Target, a bacterial molybdenum cofactor guanylyltransferase: MDNITSTPRFSALILAGGQSSRMGQDKAQLLLNGQSLLQHMQQLASAAGASELLLSRNQPGYIEDTVPQAGPLAGILAALDHCSSPLLLVLPIDTPLLSSISLQRLLQQAMACNNAAHFEQSPLPCVLPVNAELKALITRQLQQGQRSVKALLAGLNAIAMAAPATELLNTNTPQDWQLCLNLFNNGEHYAKA

Starting nanobody (VHH), 116 residues: QLQLVESGGGLVQAGGSLRLSCTASGSTGIMGWFRQGPGKEREFVAVINYEGIYTYYVDSVKGRFTISRDNAKNTLYLQMNSLKSEDTAVYYCAATRLLERDKIYWGKGTRVTVSS

Folding the sequences together gives this model.
């Protein structure tokens, strides 16, 4: 709780859109205790202190990509036109174990270094300084065929922070939890992002 | 070192209820319940994130069990309703320390026996 008082003003973008897997249900629509993963991530962003919530997916009523089906970078670019804060927190939907405290630390690092920040081994969540240079970089990278947040973060020379590995786990199934037990017992706590 | 102490186990008739508690010696991040039935491997039951907003349950307990936490007391709960004989197990609390990246801590367990 003590670190919450220093969190900078920020907008939160939830990347809920993207190309669906042939094999899978849309993860944003999966229910957890009667609420969707999308609703859960919105609540987490609010708990971290977001001044506004922006939702990116290719459906009416959401921020739609300016370059359809061009991946997460296109979602970020479209959201920048709607962003009212100097920092943008970008959240995926598949890391529901994240804590607001870890997000606040990420925001504090980005503000302190005046640069983008993310956790090691994962391009998301990330914090991006909102400015014309960011918009220009994303536009150029999309024109060059780059689609990934990893490429954006590299282009920004973003700060990588030590990861709270258990909070970054994808825990959609009981089997995922059993696997995580084996990894943590052997000292392998970090999961794919 | 984080210590976890479970309580609330006991003998209960099928259809009955129990509430398990787990008190941690310090601030915790992710917390969960696991159980080990006779002759079986330890298995996942439920997990809860720091804010208590995200919860997830194994299918066999959905709608019957409720995980919750009280961070001011460093305590995790499992409300178990409509108990079945298949729920008979030693129940283990698991947790991470808040902000610690690479270690899960375990309690010693509390025994739940559901008689038919």
């Amino acid at each position: 709780m003590d670190n919450i008082t220093s969190t900078p003003r920020f907008s939160a973008l939830i990347l809920a859109g993207g190309q669906s897997s042939r094999m899978g249900q849309d993860k944003a629509q999966l229910l957890l205790n009667g609420q969707s993963l999308l609703q859960h991530m919105q609540q987490l962003a609010s708990a971290a202190g977001a001044s506004e919530l922006l939702l990116s997916r290719n459906q009416p009523g959401y921020i739609e990509d300016t370059v359809p089906q061009a991946g997460p970078l296109a979602g970020i670019l479209a959201a920048l036109d709607h962003c009212s804060s100097p920092l943008l927190l970008v959240l995926p939907i598949d890391t529901p174990l994240l804590s607001s405290i870890s997000l606040q630390r990420l925001l504090q690092q980005a503000m302190a270094c005046n640069n983008a920040a993310h956790f090691e081994q994962s391009p998301l969540p990330c914090v991006l300084p909102v400015n014309a240079e960011l918009k220009a970089l994303i536009t150029r990278q999309l024109q060059q065929g780059q689609r990934s947040v990893k490429a954006l973060l590299a282009g920004l020379n973003a700060i990588a922070m030590a990861a709270p590995a258990t909070e970054l786990l994808n825990t959609n199934t009981p089997q995922d939890w059993q696997l995580c037990l084996n990894l943590f017992n052997n000292g392998e706590h970090y999961a794919k992002a | 070192q984080l210590q976890l102490v479970e309580s609330g186990g006991g003998l209960v008739q099928a259809g009955g209820s129990l509430r398990l508690s787990c008190t941690a010696s310090g601030s915790t991040g992710i917390m969960g319940w696991f159980r080990q039935g006779p002759g079986k491997e330890r298995e996942f039951v439920a997990v809860i994130n720091y804010e208590g907003i995200y919860t997830y349950y194994v299918d066999s307990v959905k709608g019957r069990f409720t995980i919750s936490r009280d961070n001011a007391k460093n305590t995790l709960y499992l409300q178990m309703n409509s108990l079945k004989s298949e729920d008979t197990a030693v129940y283990y609390c698991a947790a991470t320390r808040l902000l610690e990246r690479d270690k899960i801590y375990w309690g010693k367990g509390t025994r739940v026996t559901v008689s038919s």

The site on the target comprised the P96–S99 loop and the helix after it, a flank from L32 to A47, and loops and helices between A163 and H189. Numbering runs sequentially along each chain, not by an antibody scheme, and residues belong to the binder unless assigned to the target. All structures and outcomes here were computed, with no affinity measurement behind them.

## Mutant 1: V47I+Y54A

With the starting design as the baseline, these edits enlarged V47 at the foot of CDR2 and removed the ring of Y54 within that loop. The baseline had no reliable binding pose, so the partners of its residues were unknown. The mutant underperformed in silico. It also lacked a dependable pose, and the loss could not be assigned to either edit.

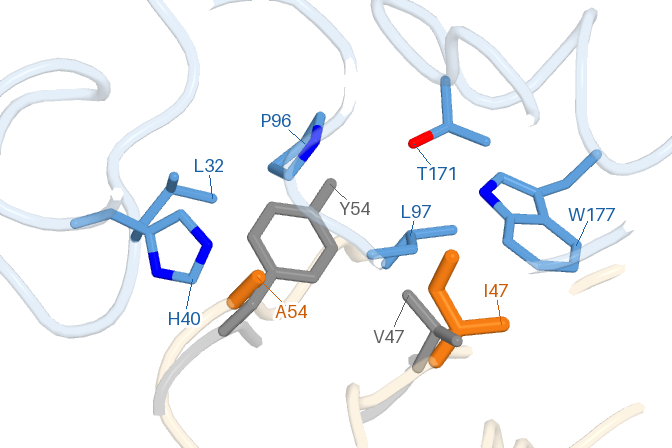
V47I+Y54A, with old side chains in gray, new ones in orange and target residues L32, H40, P96, L97, T171 and W177 in blue. The close-ups each come from a single predicted structure, whose polar contacts are dashed; the description keeps to bonds found in a majority of the models.

## Mutant 2: Y54K

The same tyrosine, its contacts still unknown, became a flexible, positively charged lysine. The predicted effect was negative. No trustworthy placement emerged, but this single edit suggested that position 54 preferred an aromatic ring to a charged chain.

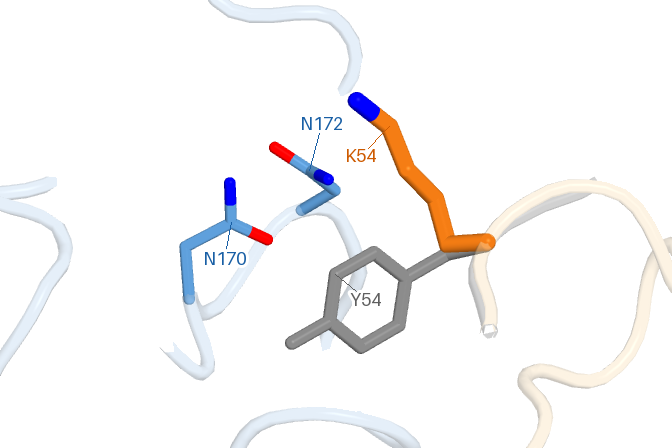
Y54K with target N170 and N172, the old binder overlaid on the new pose.

## Mutant 3: K103H

In CDR3, a lysine with no established partner was replaced by a shorter, mostly neutral histidine. The prediction was essentially unchanged, and the baseline stayed. The binding mode remained uncertain, with no sign that this charge mattered.

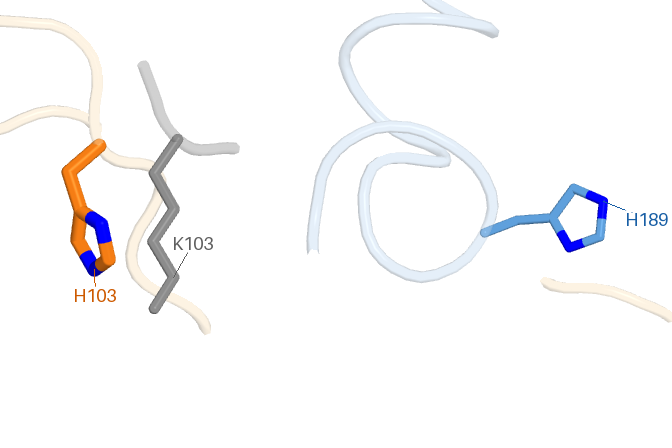
K103H shown with target H189.

## Mutant 4: Y50M

Methionine replaced the CDR2 tyrosine at 50, whose target neighbors were undefined. The edit was expected to hurt binding. Losing the rigid ring or its hydroxyl may have been the cause, though no reliable contacts supported either explanation.

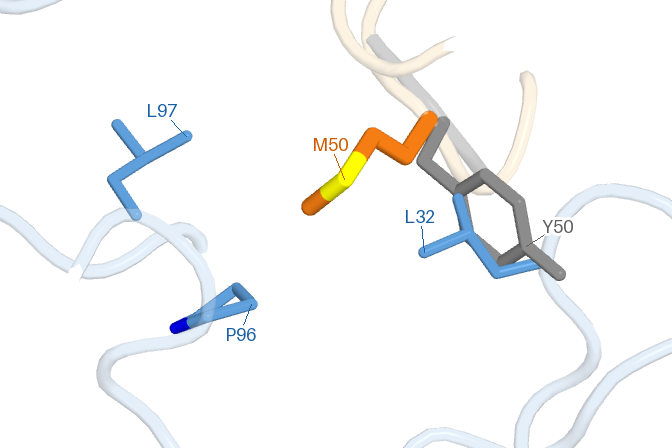
Y50M with target L32, P96 and L97, the old binder superimposed on the new pose.

## Mutant 5: E51Y

The neighboring glutamate, likewise without known contacts, became a bulky, uncharged tyrosine. This was predicted to destabilize the complex. The pose stayed unresolved, so the lost charge and the added bulk were both possible reasons.

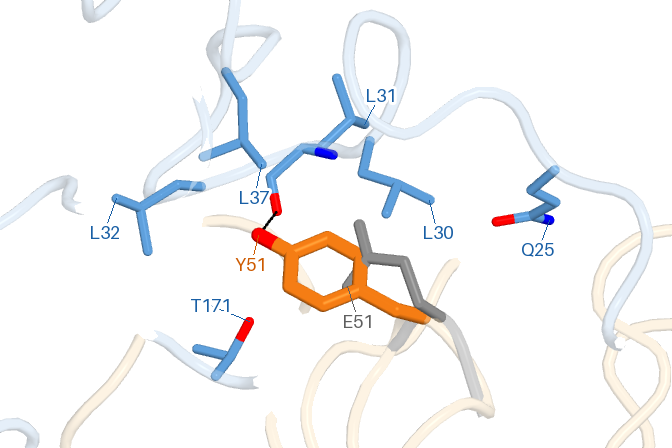
E51Y with target Q25, L30, L31, L32, L37 and T171, the old binder overlaid on the new pose.

## Mutant 6: Y56I+D102N

Y56, at the far end of CDR2, became a branched aliphatic residue, while D102 in CDR3 lost its charge. Neither had a defined partner. The net predicted effect was neutral, and neither edit was kept. The mutant could not be placed reliably, and the edits may have been individually harmless or may have cancelled.

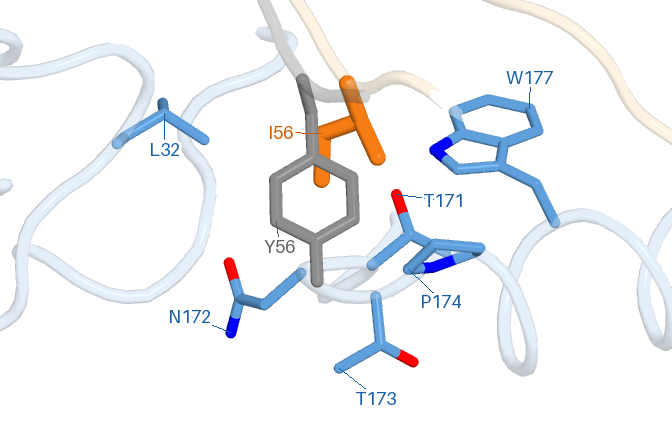
Y56I with target L32, T171–P174 and W177.

## Mutant 7: Y56L

Here Y56 alone, with its contacts undetermined, was changed to leucine. The mutant performed about as well as the baseline in silico and was not carried forward. L56 did settle against target T173 and P174, where the threonine methyl and proline ring could suit an aliphatic side chain, but that contact brought no clear gain.

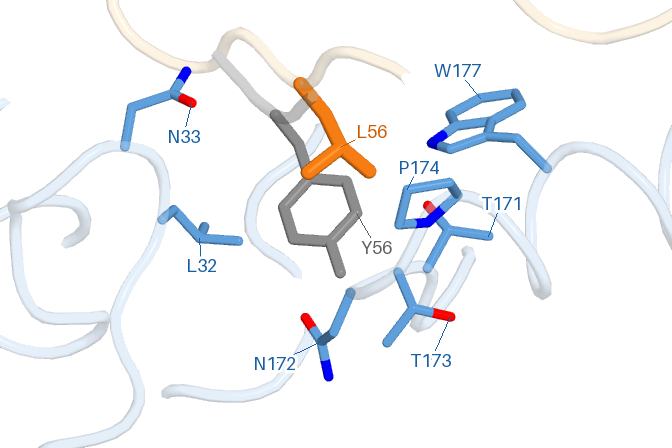
Y56L with target L32, N33, T171–P174 and W177.

## Mutant 8: E51S

E51, still without assigned partners, was shortened to a small, neutral serine. The edit had a negative predicted effect and gave no credible pose. Since both a large and a small neutral replacement had fared worse, the missing carboxylate seemed a likelier cause than size.

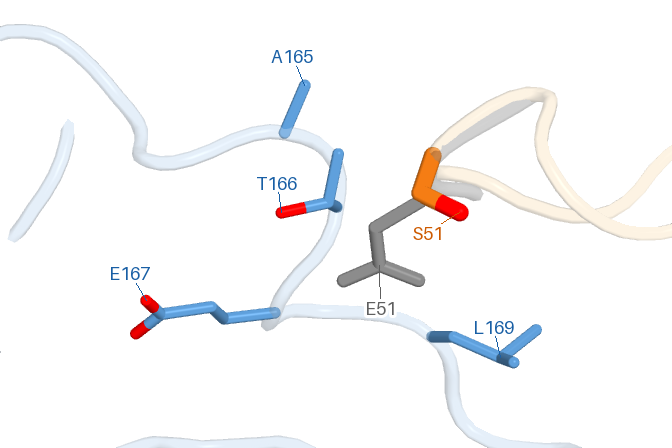
E51S with target A165, T166, E167 and L169, the old binder fitted onto the new pose.

## Mutant 9: E51T+R101L

Two charged residues with unknown contacts were neutralized, E51 to threonine and R101 in CDR3 to leucine. Together the edits were expected to hurt. No dependable contacts explained why. The result fitted a preference for an acid at 51, although R101L could also have contributed.

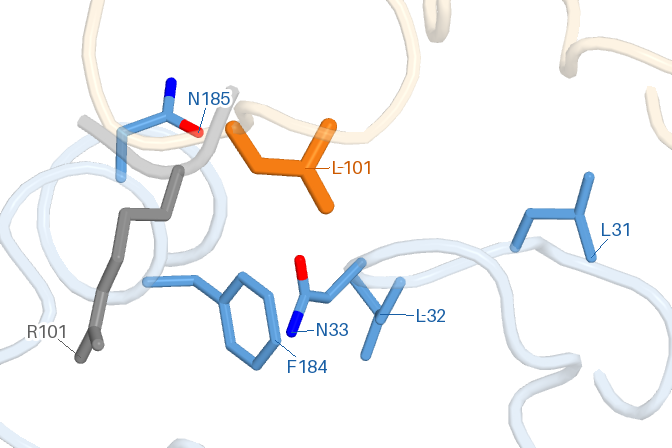
R101L with target L31, L32, N33, F184 and N185, the old binder overlaid on the new pose.

## Mutant 10: I30V+Y56L

Leucine at 56 was paired with the removal of one carbon from I30 in CDR1. Neither original residue had known partners. The modelled interface improved, and this mutant became the baseline.

V30 rested against target L97, T166 and E167, and L56 again met target T173 and P174. Because Y56L alone had been neutral, I30V made the difference in this background, perhaps by fitting a space too tight for isoleucine. Whether it would have helped without L56 was not tested.

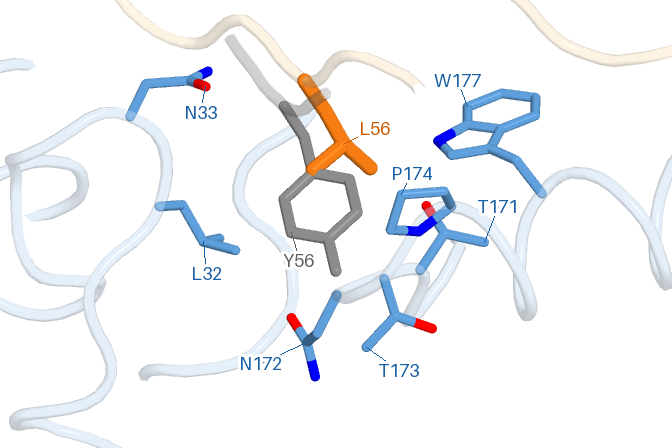
The Y56L edit of this pair, with target L32, N33, T171–P174 and W177.

## Mutant 11: R101D

This edit shortened the CDR3 side chain at 101 and reversed its charge. R101 had engaged the target only through a backbone-to-backbone hydrogen bond with target A165. The mutant outperformed the baseline in silico by a wide margin and replaced it.

D101 lay against target P164 and T166, hydrogen bonding to the backbone of target T166 and E167 and to that threonine's side chain. Elsewhere, N49 gained a hydrogen bond to the backbone of target L98. Backbone NH groups at the start of a helix often lack partners, and a short carboxylate is well suited to cap them. Such capping probably outweighed repulsion from the nearby charge of target E167.

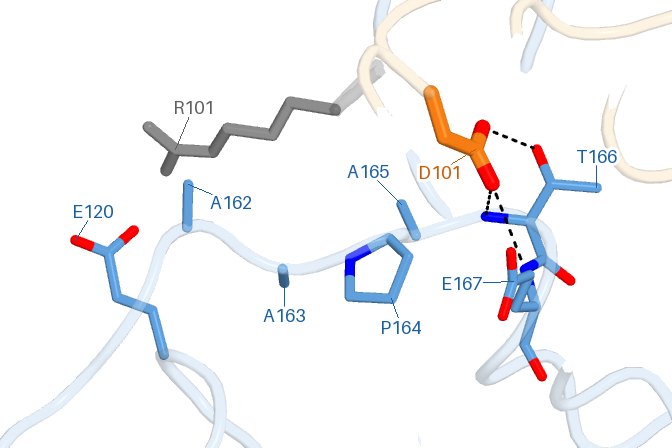
R101D with target E120 and A162–E167.

## Mutant 12: T55K

Lysine replaced T55 in CDR2, which had hydrogen bonded to target N33 through both backbone and side chain. Predicted binding hardly shifted, so threonine was retained. K55 kept just the backbone bond, suggesting that the hydroxyl contributed little.

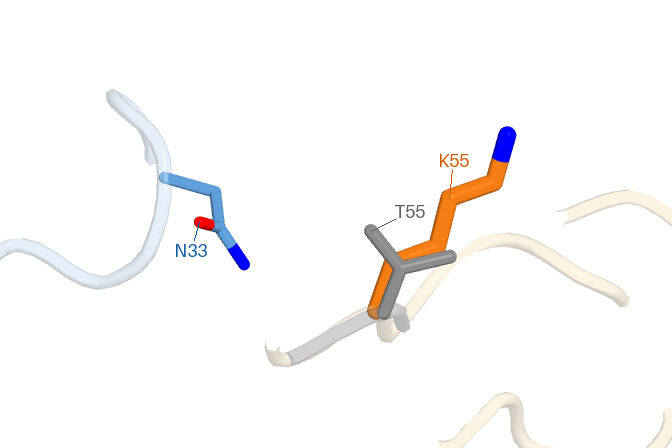
T55K beside target N33.

## Mutant 13: V30M

V30, which in this baseline touched target L97, T166, E167 and W177, became a longer, unbranched methionine. The modelled interface deteriorated sharply. M30 retained only target W177, and V47 lost target L97. New contacts from R42, I53 and D101 to target L181, H40 and A165, respectively, did not compensate. As with isoleucine, the larger side chain probably fitted poorly, here shifting the binder on the site.

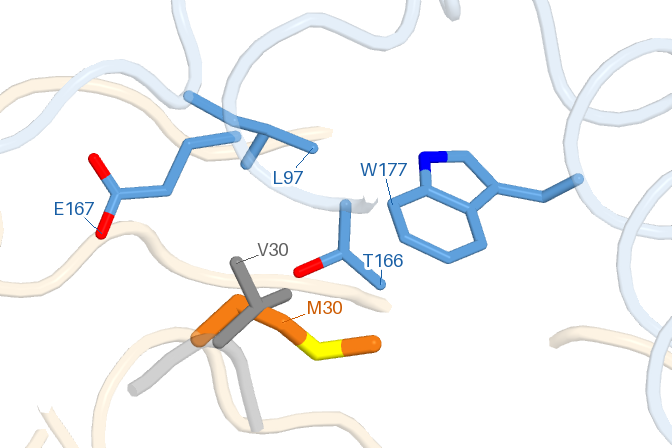
V30M among target L97, T166, E167 and W177.

## Mutant 14: V47W+N49M

V47 became a bulky tryptophan and N49 a nonpolar methionine. The valine had leaned on target L97 and W177, while the asparagine had touched target L97 and hydrogen bonded to the backbone of target L98. The pair was predicted to destabilize the complex severely, and the binder could no longer be placed with confidence. Crowding at 47 and loss of the amide at 49 were both plausible causes, but they were not separated.

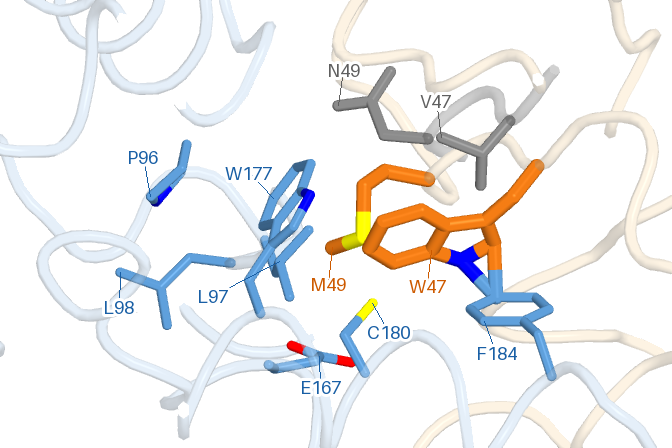
V47W+N49M with target P96, L97, L98, E167, W177, C180 and F184.

## Mutant 15: D101W

Tryptophan took the place of the aspartate that had contacted target P164 and hydrogen bonded to target T166 and E167. The predicted effect was strongly negative. W101 lay on target P164 and A165 without those hydrogen bonds. In addition, V47 left target L97 and N49 lost its bond to target L98. A large aromatic surface apparently could not substitute for a compact acceptor at this helix end.

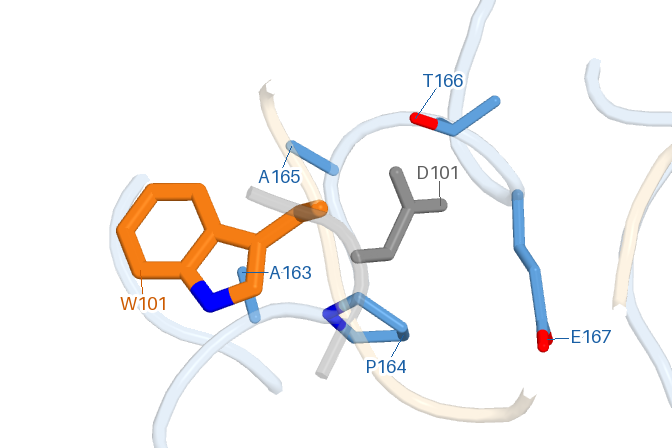
D101W alongside target A163–E167.

## Mutant 16: L56V

L56, in contact with target T173 and P174, was shortened to valine. This edit was expected to hurt considerably. V56 reached only target P174. The contacts of V30 with target E167, V47 with target L97 and N49 with target L98 also disappeared, although D101 gained a bond to the backbone of target A165. Leucine's reach or shape seemed to help seat the wider interface in this pose.

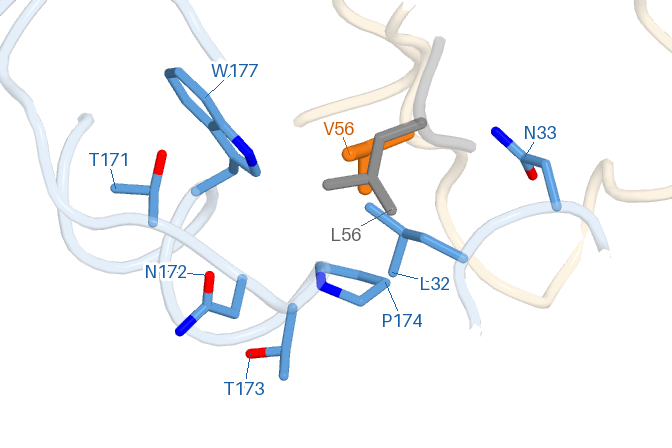
L56V with target L32, N33, T171–P174 and W177.

## Mutant 17: Y54Q+L56N

Polar amides replaced two largely hydrophobic side chains. Y54 had nestled among target L32, H40, P96 and L97 and hydrogen bonded to the backbone of target T171, while L56 had covered target T173 and P174. In silico, the mutant underperformed badly, leaving no reliable pose. Lost nonpolar packing was the likely reason, in line with the earlier edits at 54, though the share of each edit was unknown.

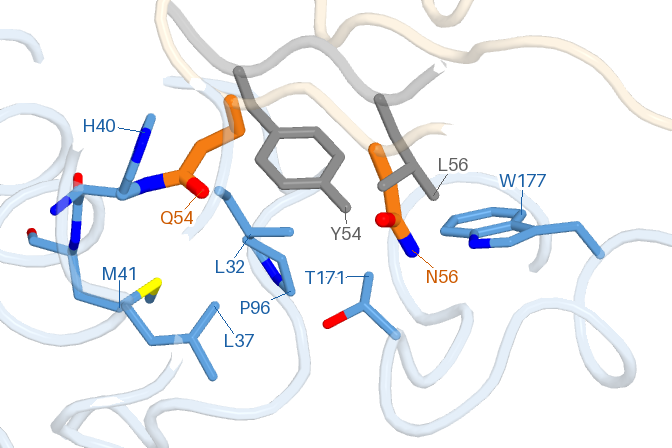
Y54Q+L56N with target L32, L37, H40, M41, P96, T171 and W177.

## Mutant 18: E51D

The acid at 51 was shortened by one methylene. E51 had touched target S99 and S100 and hydrogen bonded to both the backbone and side chain of the latter. The edit was predicted to stabilize the complex and joined the baseline.

D51 preserved the packing and hydrogen bonds with target S100 but no longer touched target S99. R42 gained contact with target L181, while Y54 lost its bond to target T171. Target S100 also began a helix, so the shorter acid may have capped it with less flexibility to give up. That would fit the poorer results of the neutral replacements, although the contacts alone did not clearly explain the gain.

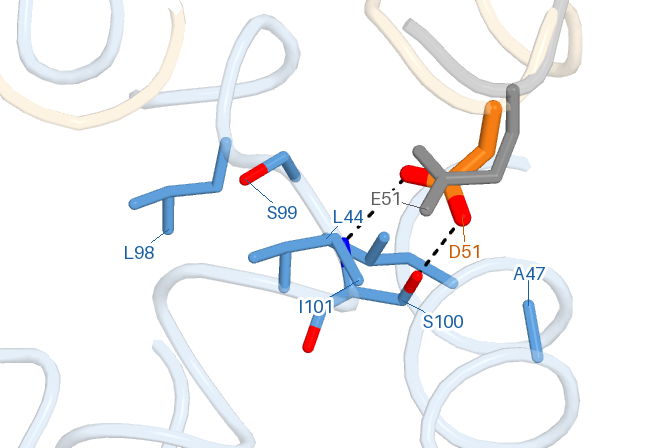
E51D with target L44, A47 and L98–I101.

## The resulting design

The best design overall carried I30V+E51D+Y56L+R101D. It far outperformed the start in silico and had a confidently predicted interface.

Final sequence: QLQLVESGGGLVQAGGSLRLSCTASGSTGVMGWFRQGPGKEREFVAVINYDGIYTLYVDSVKGRFTISRDNAKNTLYLQMNSLKSEDTAVYYCAATRLLEDDKIYWGKGTRVTVSS

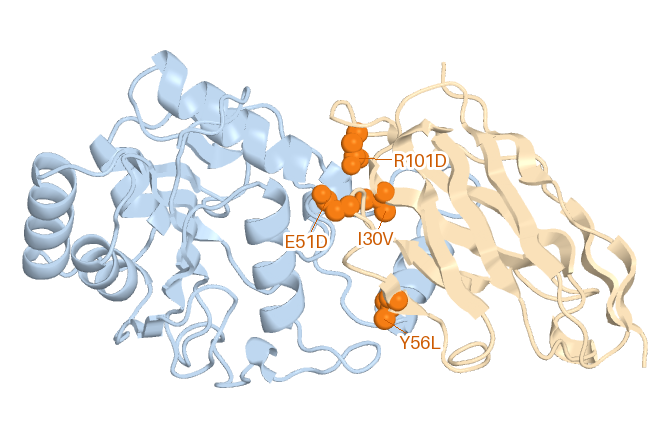
The whole final complex, with the target in pale blue, the binder in pale orange and the side chains that differ from the start as orange spheres.

The predictions favored a closely fitted hydrophobic center flanked by short acids. Aspartate did best at both 101 and 51, hydrogen bonding to helix starts at target T166–E167 and target S100, with the larger gain at 101. In the center, they favored a compact valine at 30 against target L97, a tyrosine at 54 among target L32, H40, P96 and L97, and a leucine at 56 spanning target T173 and P174. V47 and N49, never edited singly, were best left in place against target L97 and L98, as was Y50 on target S99 and I101. Framework residues F34, R42, F44 and W106 added contacts along the target's P174–L181 helix but were not varied.

Positions 55 and 103 tolerated the edits tried. The predictions argued against extra bulk at 30, neutral residues at 51, loss of the rings at 50 and 54, a shorter side chain at 56, and arginine or tryptophan at 101.